# Side-chain recognition between a minibinder and UPF0102 protein CS063_07290

The target was UPF0102 protein CS063_07290 from Eubacteriales, with the sequence: MNKRELGNYYEELAVQYLKEKGYRILNKNFYCRFGEIDIIAEQNKTLVFVEVKYRQSSYFGYPCEAVNYKKRQRIGRTACFYLRQYYRYEVSCRFDIIEVLEGNIHHIESAF

The starting design was a minibinder of 68 residues: MSPEIKREAIELFDKFVKENPELDDDEVIDKFIEVFMKKLKREGRYKERLVNHVRTLIHQRVIYLKRQ

A model of the two together, with the target as the first chain:
Amino acid sequence: MNKRELGNYYEELAVQYLKEKGYRILNKNFYCRFGEIDIIAEQNKTLVFVEVKYRQSSYFGYPCEAVNYKKRQRIGRTACFYLRQYYRYEVSCRFDIIEVLEGNIHHIESAF
Amino acid sequence: MSPEIKREAIELFDKFVKENPELDDDEVIDKFIEVFMKKLKREGRYKERLVNHVRTLIHQRVIYLKRQ
């Protein structure tokens, strides 16, 4: 399995996890000129923008990595572009990380 | 986000728009976020996750103002 196929696999694991938790999946791999968002979902009328991170190993030098400042900005701007397209009203927003490590999912709500 | 920060952001943004009429919507939002976050840092009220919460709030504020 190449790197792209592996990334798609982990993103699908995240999608299935969210569905099992009762989230409604609105978009996968949403792109615009400002950036991209891996998953856009809804939970209890809250719009949830999800970054999926995966690691194949817990080797030395691979601690749980936060989304860096530049990536946070791009995700935020992409989220605003999405809001402009689809929402005429104020909607609660949340930015989550789903971390996949050695087959385990760690969901960090309101991570950034 | 505290209701106090939310209210403060909206009030200061409305003023900022009036003071910067030459900036388009994207420009005025970006500049306001920069200024407002610097303000919160100076006041010891900054948290990194406030950036995107304020950004989405202000973006929705711009949409509201255009519909009046």

The site combined nonpolar target residues (Cys80, Leu83, Cys93, Phe95 and Phe112) with charged ones (Arg72, Arg77, Arg84, Arg88 and Glu90). The binder met this surface mainly through its third helix, while Lys6 of its first helix formed a salt bridge with target Glu90.

The structures and binding effects described here came from a prediction model, so they are plausible estimates rather than measurements. Each step mutated the incumbent, the best binder design up to that point, and was judged against it.

## Asn52→Glu/His53→Ser

In the binder's third helix, Asn52 hydrogen-bonded to the backbone of target Arg72 and lay against target Phe95, while His53 grazed target Cys93. Replacing both reduced predicted binding, and the starting design was retained. The variant had no reliable pose. Glutamate cannot donate a side-chain hydrogen bond as asparagine can, which may have mattered, although the serine could also have contributed.

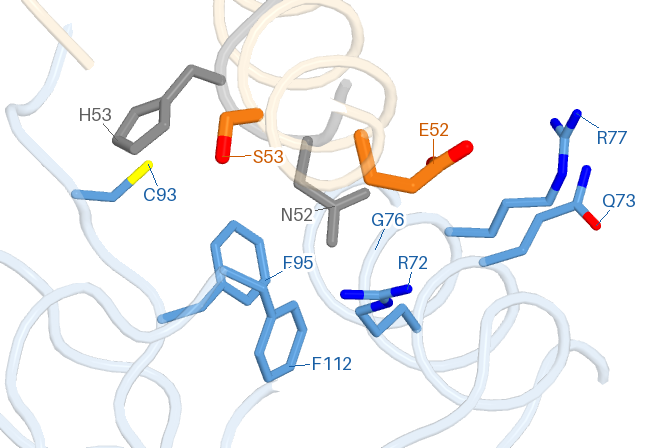
Asn52→Glu/His53→Ser near target Arg72, Cys93 and Phe95, with old side chains in gray, new ones in orange and target residues in blue. Only one of the repeated predictions is pictured each time, with dashes for its possible hydrogen bonds; some don't hold up in repeat predictions, and the text doesn't count them.

## His59→Phe

Farther along that helix, His59 contacted target Cys80 and Arg84 and hydrogen-bonded to the Cys80 backbone. With phenylalanine there, predicted affinity increased greatly, and the variant became the incumbent. The new ring gave up the hydrogen bond but kept both neighbors and also reached target Leu83. Covering this largely nonpolar patch was apparently worth more than the polar contact.

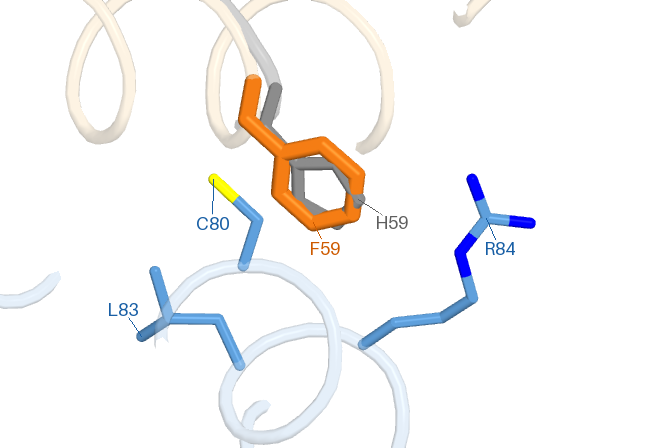
His59→Phe beside target Cys80, Leu83 and Arg84.

## Asn52→Ile/Arg55→Gln

This step replaced Asn52, with its bond to the target Arg72 backbone, and Arg55, which lay across target Gly76 and Cys80 near the like charge of target Arg77. Computed binding fell sharply, and the pair was discarded. No dependable pose emerged. Any relief of charge repulsion was presumably outweighed by losing the asparagine's hydrogen bond, the arginine's packing, or both.

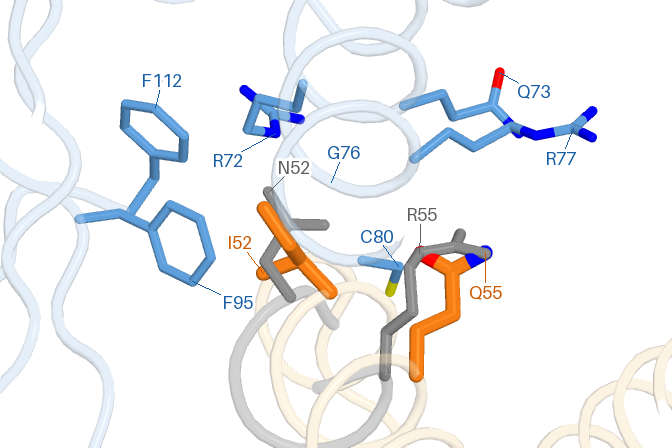
Asn52→Ile/Arg55→Gln with target Arg72, Gly76, Arg77, Cys80 and Phe95.

## Glu48→Gln/Arg49→Gly

Near the start of the third helix, Glu48 formed a salt bridge with target Arg72, and Arg49 rested on target Phe112. Predicted binding was essentially unchanged by the mutations, so the incumbent stayed. Gln48 still lay against Arg72 and hydrogen-bonded to it, whereas Gly49 only brushed the target loop from Ser110 to Phe112. Neither binder charge seemed essential.

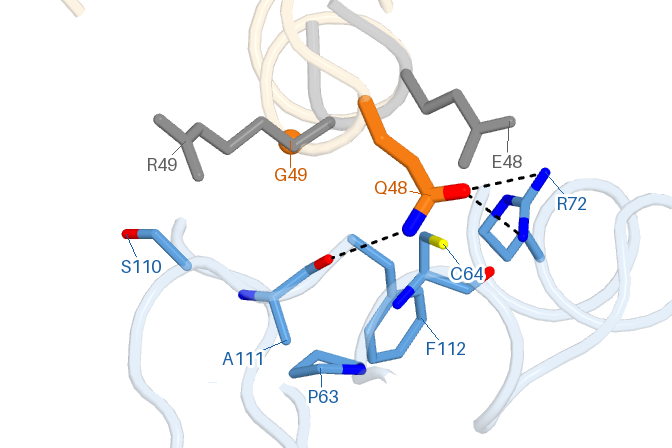
Glu48→Gln/Arg49→Gly near target Arg72, Ser110, Ala111 and Phe112.

## Asp26→Glu/His53→Leu

Asp26, in the binder's second helix, had no lasting contact with the target, and His53 lay against target Phe95 in the incumbent. The double mutant was more likely to bind, by the model, and both mutations were carried forward. Leu53 kept the Phe95 contact, and Glu26 just reached target Phe34 and Arg77. Leucine may have suited the aromatic neighbor, and the longer acid may have brought its charge nearer the arginine, but their shares could not be separated.

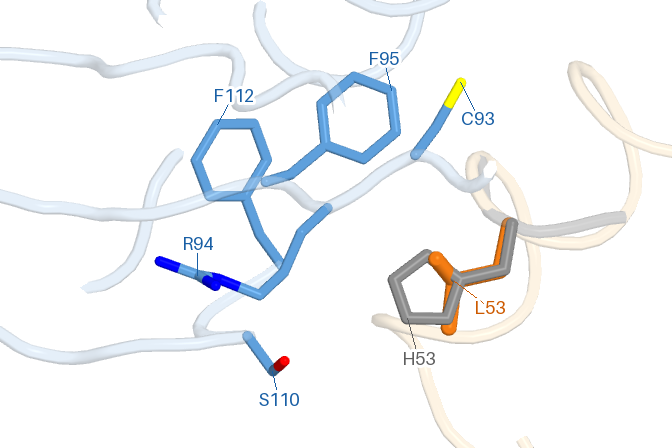
His53→Leu with target Cys93, Arg94 and Phe95.

## Phe59→His/Ile63→Gln

Phe59 covered target Cys80, Leu83 and Arg84, and Ile63, one helical turn later, also touched that arginine. The predicted effect of making both more polar was negative, and the incumbent stood. His59 contacted only Cys80, while Gln63 remained against Arg84. The loss agreed with the earlier preference for phenylalanine over histidine.

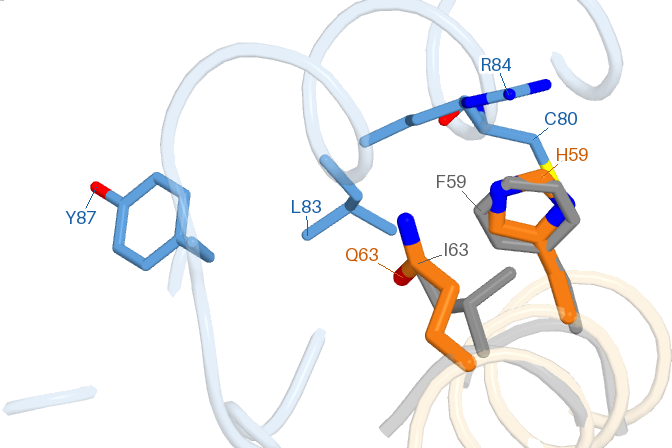
Phe59→His/Ile63→Gln beside target Cys80, Leu83, Arg84 and Tyr87.

## Asn52→Gln/Thr56→Trp

Asn52 bonded to the target Arg72 backbone, and Thr56, in the middle of the third helix, sat among target Leu83, Cys93 and Phe95. Enlarging both greatly decreased predicted affinity, and neither mutation was kept. The model could not place the variant with confidence. Tryptophan may have overfilled the space, or glutamine's extra methylene may have displaced the amide from its partner.

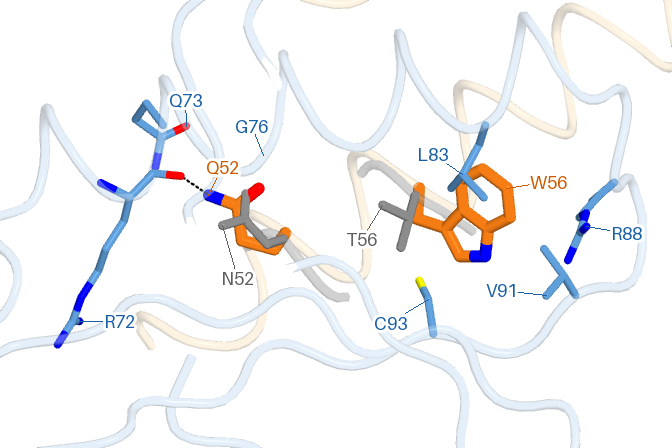
Asn52→Gln/Thr56→Trp near target Arg72, Leu83, Val91 and Cys93.

## Ile33→Leu/Ile63→Gln

Ile33, in the second helix, made no persistent target contact, whereas Ile63 leaned on target Arg84. Computed binding went up, and this variant took over as incumbent. Neither Leu33 nor Gln63 engaged the target consistently, so the contacts did not explain the gain. The result did suggest that histidine had been the main liability in Phe59→His/Ile63→Gln.

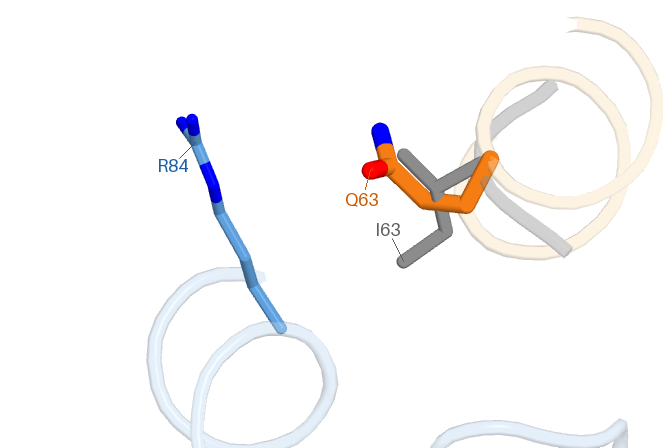
Ile63→Gln and target Arg84.

## Leu57→Gly

Leu57, within the third helix, made only glancing contact with target Glu90. The glycine variant was less likely to bind, by the model, and was set aside. That contact disappeared, as did a hydrogen bond from binder Arg67 to the target Arg88 backbone. Binder Glu26 gained contacts with target Arg33 and Phe34, and binder Gln63 with target Arg84. Glycine favors helices poorly and may have loosened this one, shifting the pose.

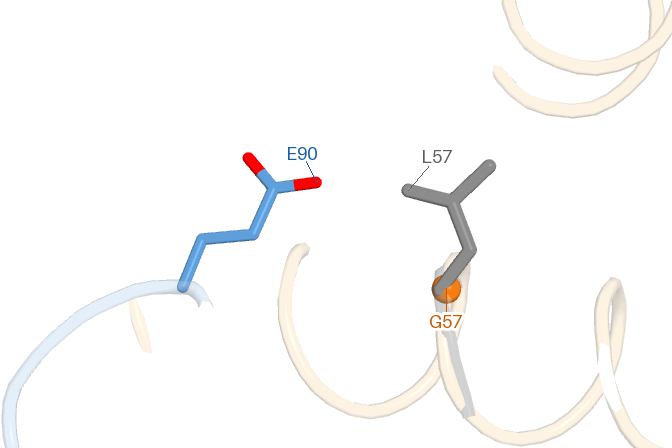
Leu57→Gly and target Glu90.

## Arg49→Ala

Arg49, which lay against target Phe112, was shortened to alanine. Predicted affinity stayed about level, and the incumbent was retained. Ala49 still touched the ring, suggesting that this contact needed little of the arginine's length or charge.

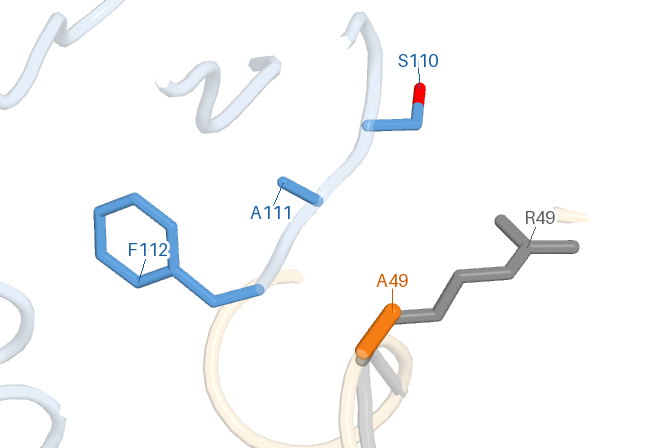
Arg49→Ala beside target Ser110, Ala111 and Phe112.

## Phe59→Tyr/Gln60→Lys

Phe59 occupied the patch around target Leu83. Its neighbor Gln60 touched target Leu83 and Glu90 and hydrogen-bonded to the target Val91 backbone. Predicted binding was greatly reduced, and the pair was dropped.

Both new residues lost Leu83, and Lys60 bonded to the backbone of target Tyr87 instead of Val91, forming no salt bridge with Glu90. Binder Arg67 lost its backbone bond, and binder Arg55 came against target Arg77. The added hydroxyl, the lost amide or the extra positive charge near an arginine-rich surface could each have been responsible.

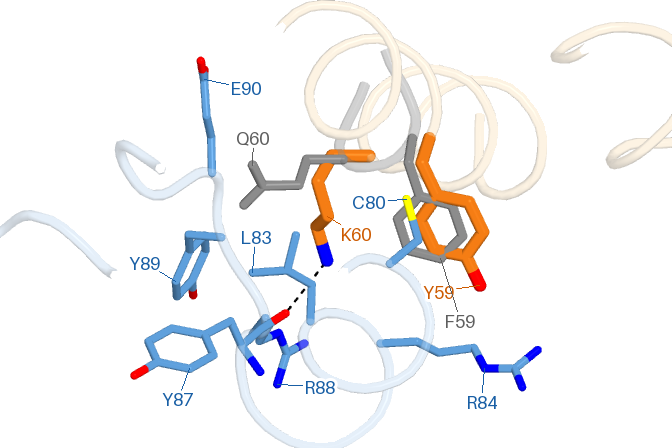
Phe59→Tyr/Gln60→Lys with target Cys80, Leu83, Arg84, Tyr87 and Glu90.

## Glu26→Gly

In the incumbent, Glu26 of the second helix formed a salt bridge with target Arg77. Removing this one side chain sent computed binding steeply down, so glutamate stayed. No trustworthy pose remained. The acid may have offset the repulsion between binder Arg55 and target Arg77, and glycine may also have destabilized the helix.

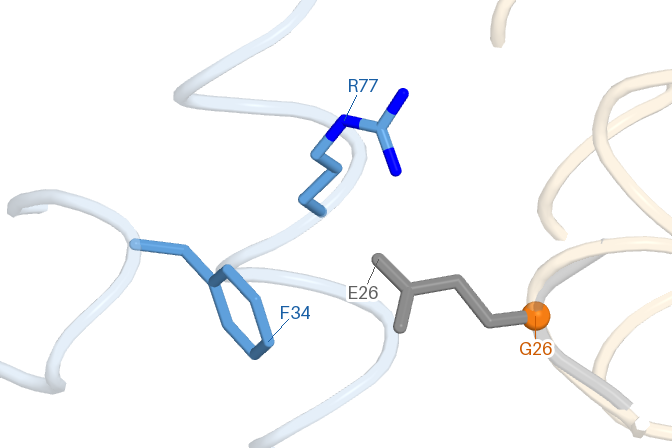
Glu26→Gly, with the variant laid onto the earlier design's pose, near target Phe34 and Arg77.

## Arg49→Asn/Phe59→Val

Arg49 touched target Phe112, and Phe59 spanned target Cys80, Leu83 and Arg84. The predicted effect of replacing them was about neutral, and the incumbent remained. Val59 kept Cys80 and Arg84 but lost Leu83. Asn49 kept Phe112 and bonded to the target Ser110 backbone, while binder Gln63 bonded to that of target Tyr87. Either a smaller nonpolar residue sufficed at position 59, or the new hydrogen bonds made up for it.

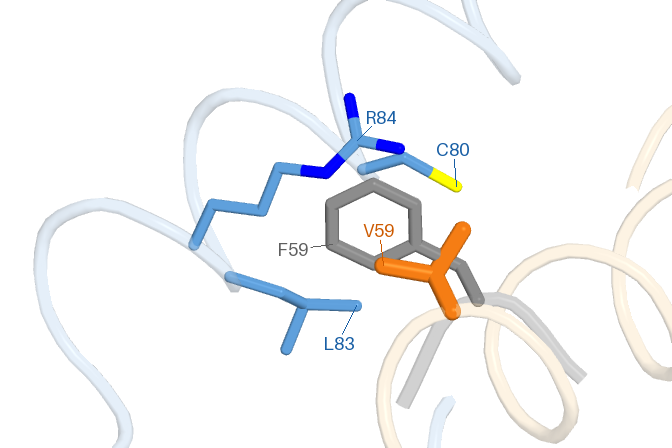
Phe59→Val beside target Cys80, Leu83 and Arg84.

## Glu26→Asp/Arg55→Val

Both original residues lay near target Arg77: Glu26 paired with it, and Arg55 stretched over target Gly76 and Cys80. By the model, the variant was far less likely to bind, and it was not kept. Its placement was uncertain. Aspartate had been compatible with a bound pose in the starting design, which cast suspicion on the short, branched valine, although the shorter acid may have added to the loss.

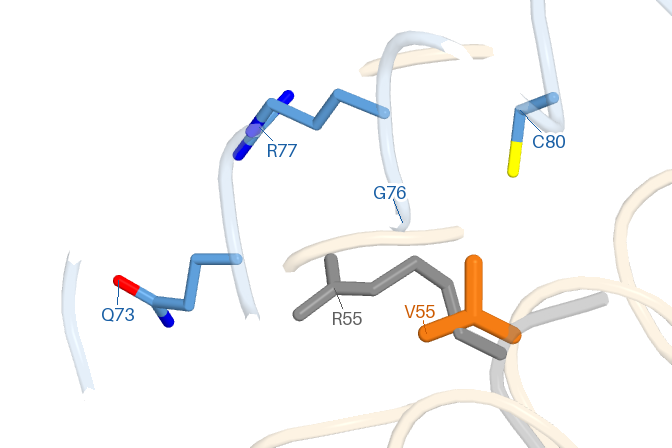
Arg55→Val with target Gln73, Gly76, Arg77 and Cys80.

## Arg49→Asn/Val62→Leu

Arg49 rested on target Phe112, while Val62, late in the third helix, had no regular target partner. Predicted binding improved, making this variant the incumbent. Asn49 preserved the Phe112 contact and hydrogen-bonded to both the backbone and the side chain of target Ser110. Leu62 still lacked a steady contact. The new bonds offered one explanation, and leucine's greater helix propensity another.

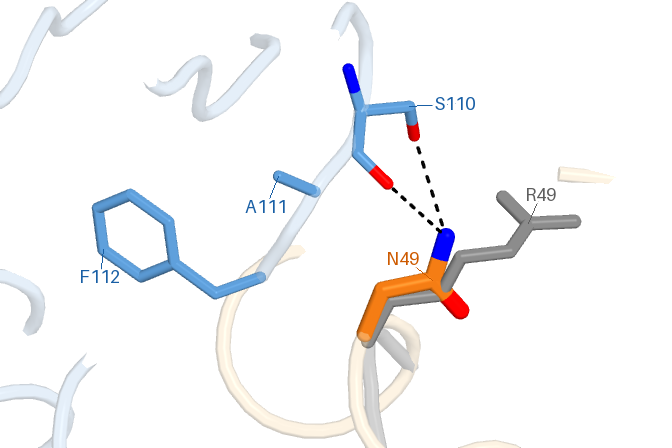
Arg49→Asn near target Ser110, Ala111 and Phe112.

## Glu48→Ile/Thr56→Phe

Glu48 was paired with target Arg72, and Thr56 nestled among target Leu83, Cys93 and Phe95. Predicted affinity decreased, and the incumbent held. Ile48 touched Arg72 without a salt bridge. Phe56 lost Phe95 but added target Phe49, Ala79 and Val91. Binder Leu53 and Phe59 gained target Cys93 and Leu83, respectively, while binder Arg67 lost its backbone bond. Broader nonpolar contact apparently did not repay the lost polar interactions.

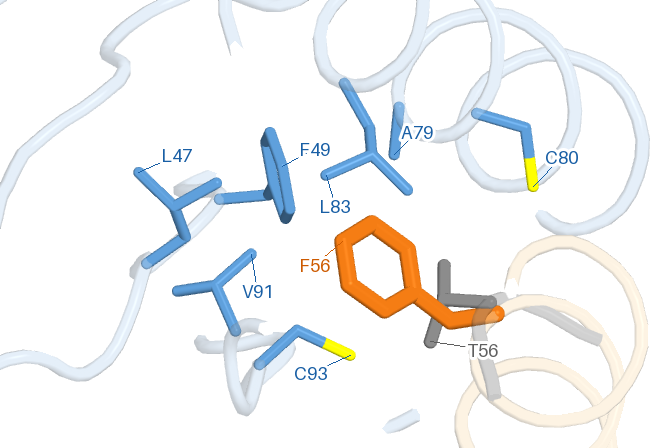
Thr56→Phe among target Phe49, Ala79, Leu83, Val91 and Cys93.

## The final design and the target's preferences

The best design carried Asp26→Glu/Ile33→Leu/Arg49→Asn/His53→Leu/His59→Phe/Val62→Leu/Ile63→Gln. It had a confidently modelled interface, and its predicted binding was greatly improved over the start.

Its sequence was: MSPEIKREAIELFDKFVKENPELDDEEVIDKFLEVFMKKLKREGRYKENLVNLVRTLIFQRLQYLKRQ

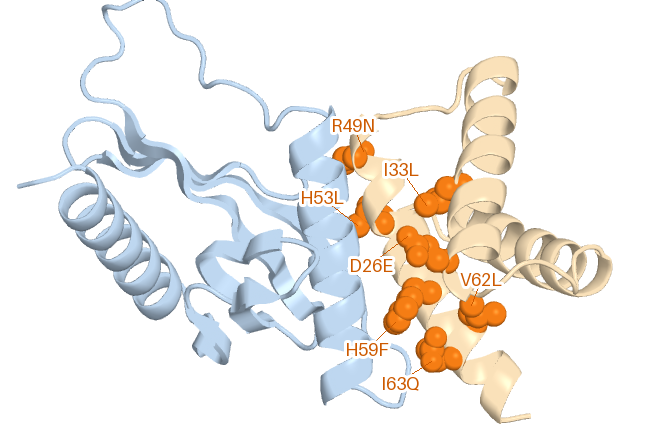
The final complex, with the target in pale blue, the binder in pale orange and side chains that differ from the start as orange spheres.

The predictions favored a helix that combined nonpolar packing with hydrogen bonds to the target backbone. The clearest preference was for phenylalanine at binder position 59, over target Cys80 and Arg84, although valine was tolerated alongside Asn49. A compact Thr56 and a nonpolar Leu53 accompanied it. Binder Asn49, Asn52, Gln60 and Arg67 bonded to the backbone of target Ser110, Arg72, Val91 and Arg88, respectively, though position 49 also accepted small residues.

The favored designs also set acids against the target's arginines. Binder Glu48 paired with target Arg72, where glutamine also seemed adequate. Glutamate was strongly preferred to glycine at position 26, although binder Asp30 supplied the salt bridge to target Arg77 in the final complex. Binder Arg55 remained despite that nearby positive charge, and binder Lys6 paired with target Glu90.

The predictions disfavored glycine at binder positions 26 and 57 and histidine at 59. On the less direct evidence of paired mutations, they also argued against replacing Asn52, Arg55 or Gln60, and against a bulky aromatic residue at position 56.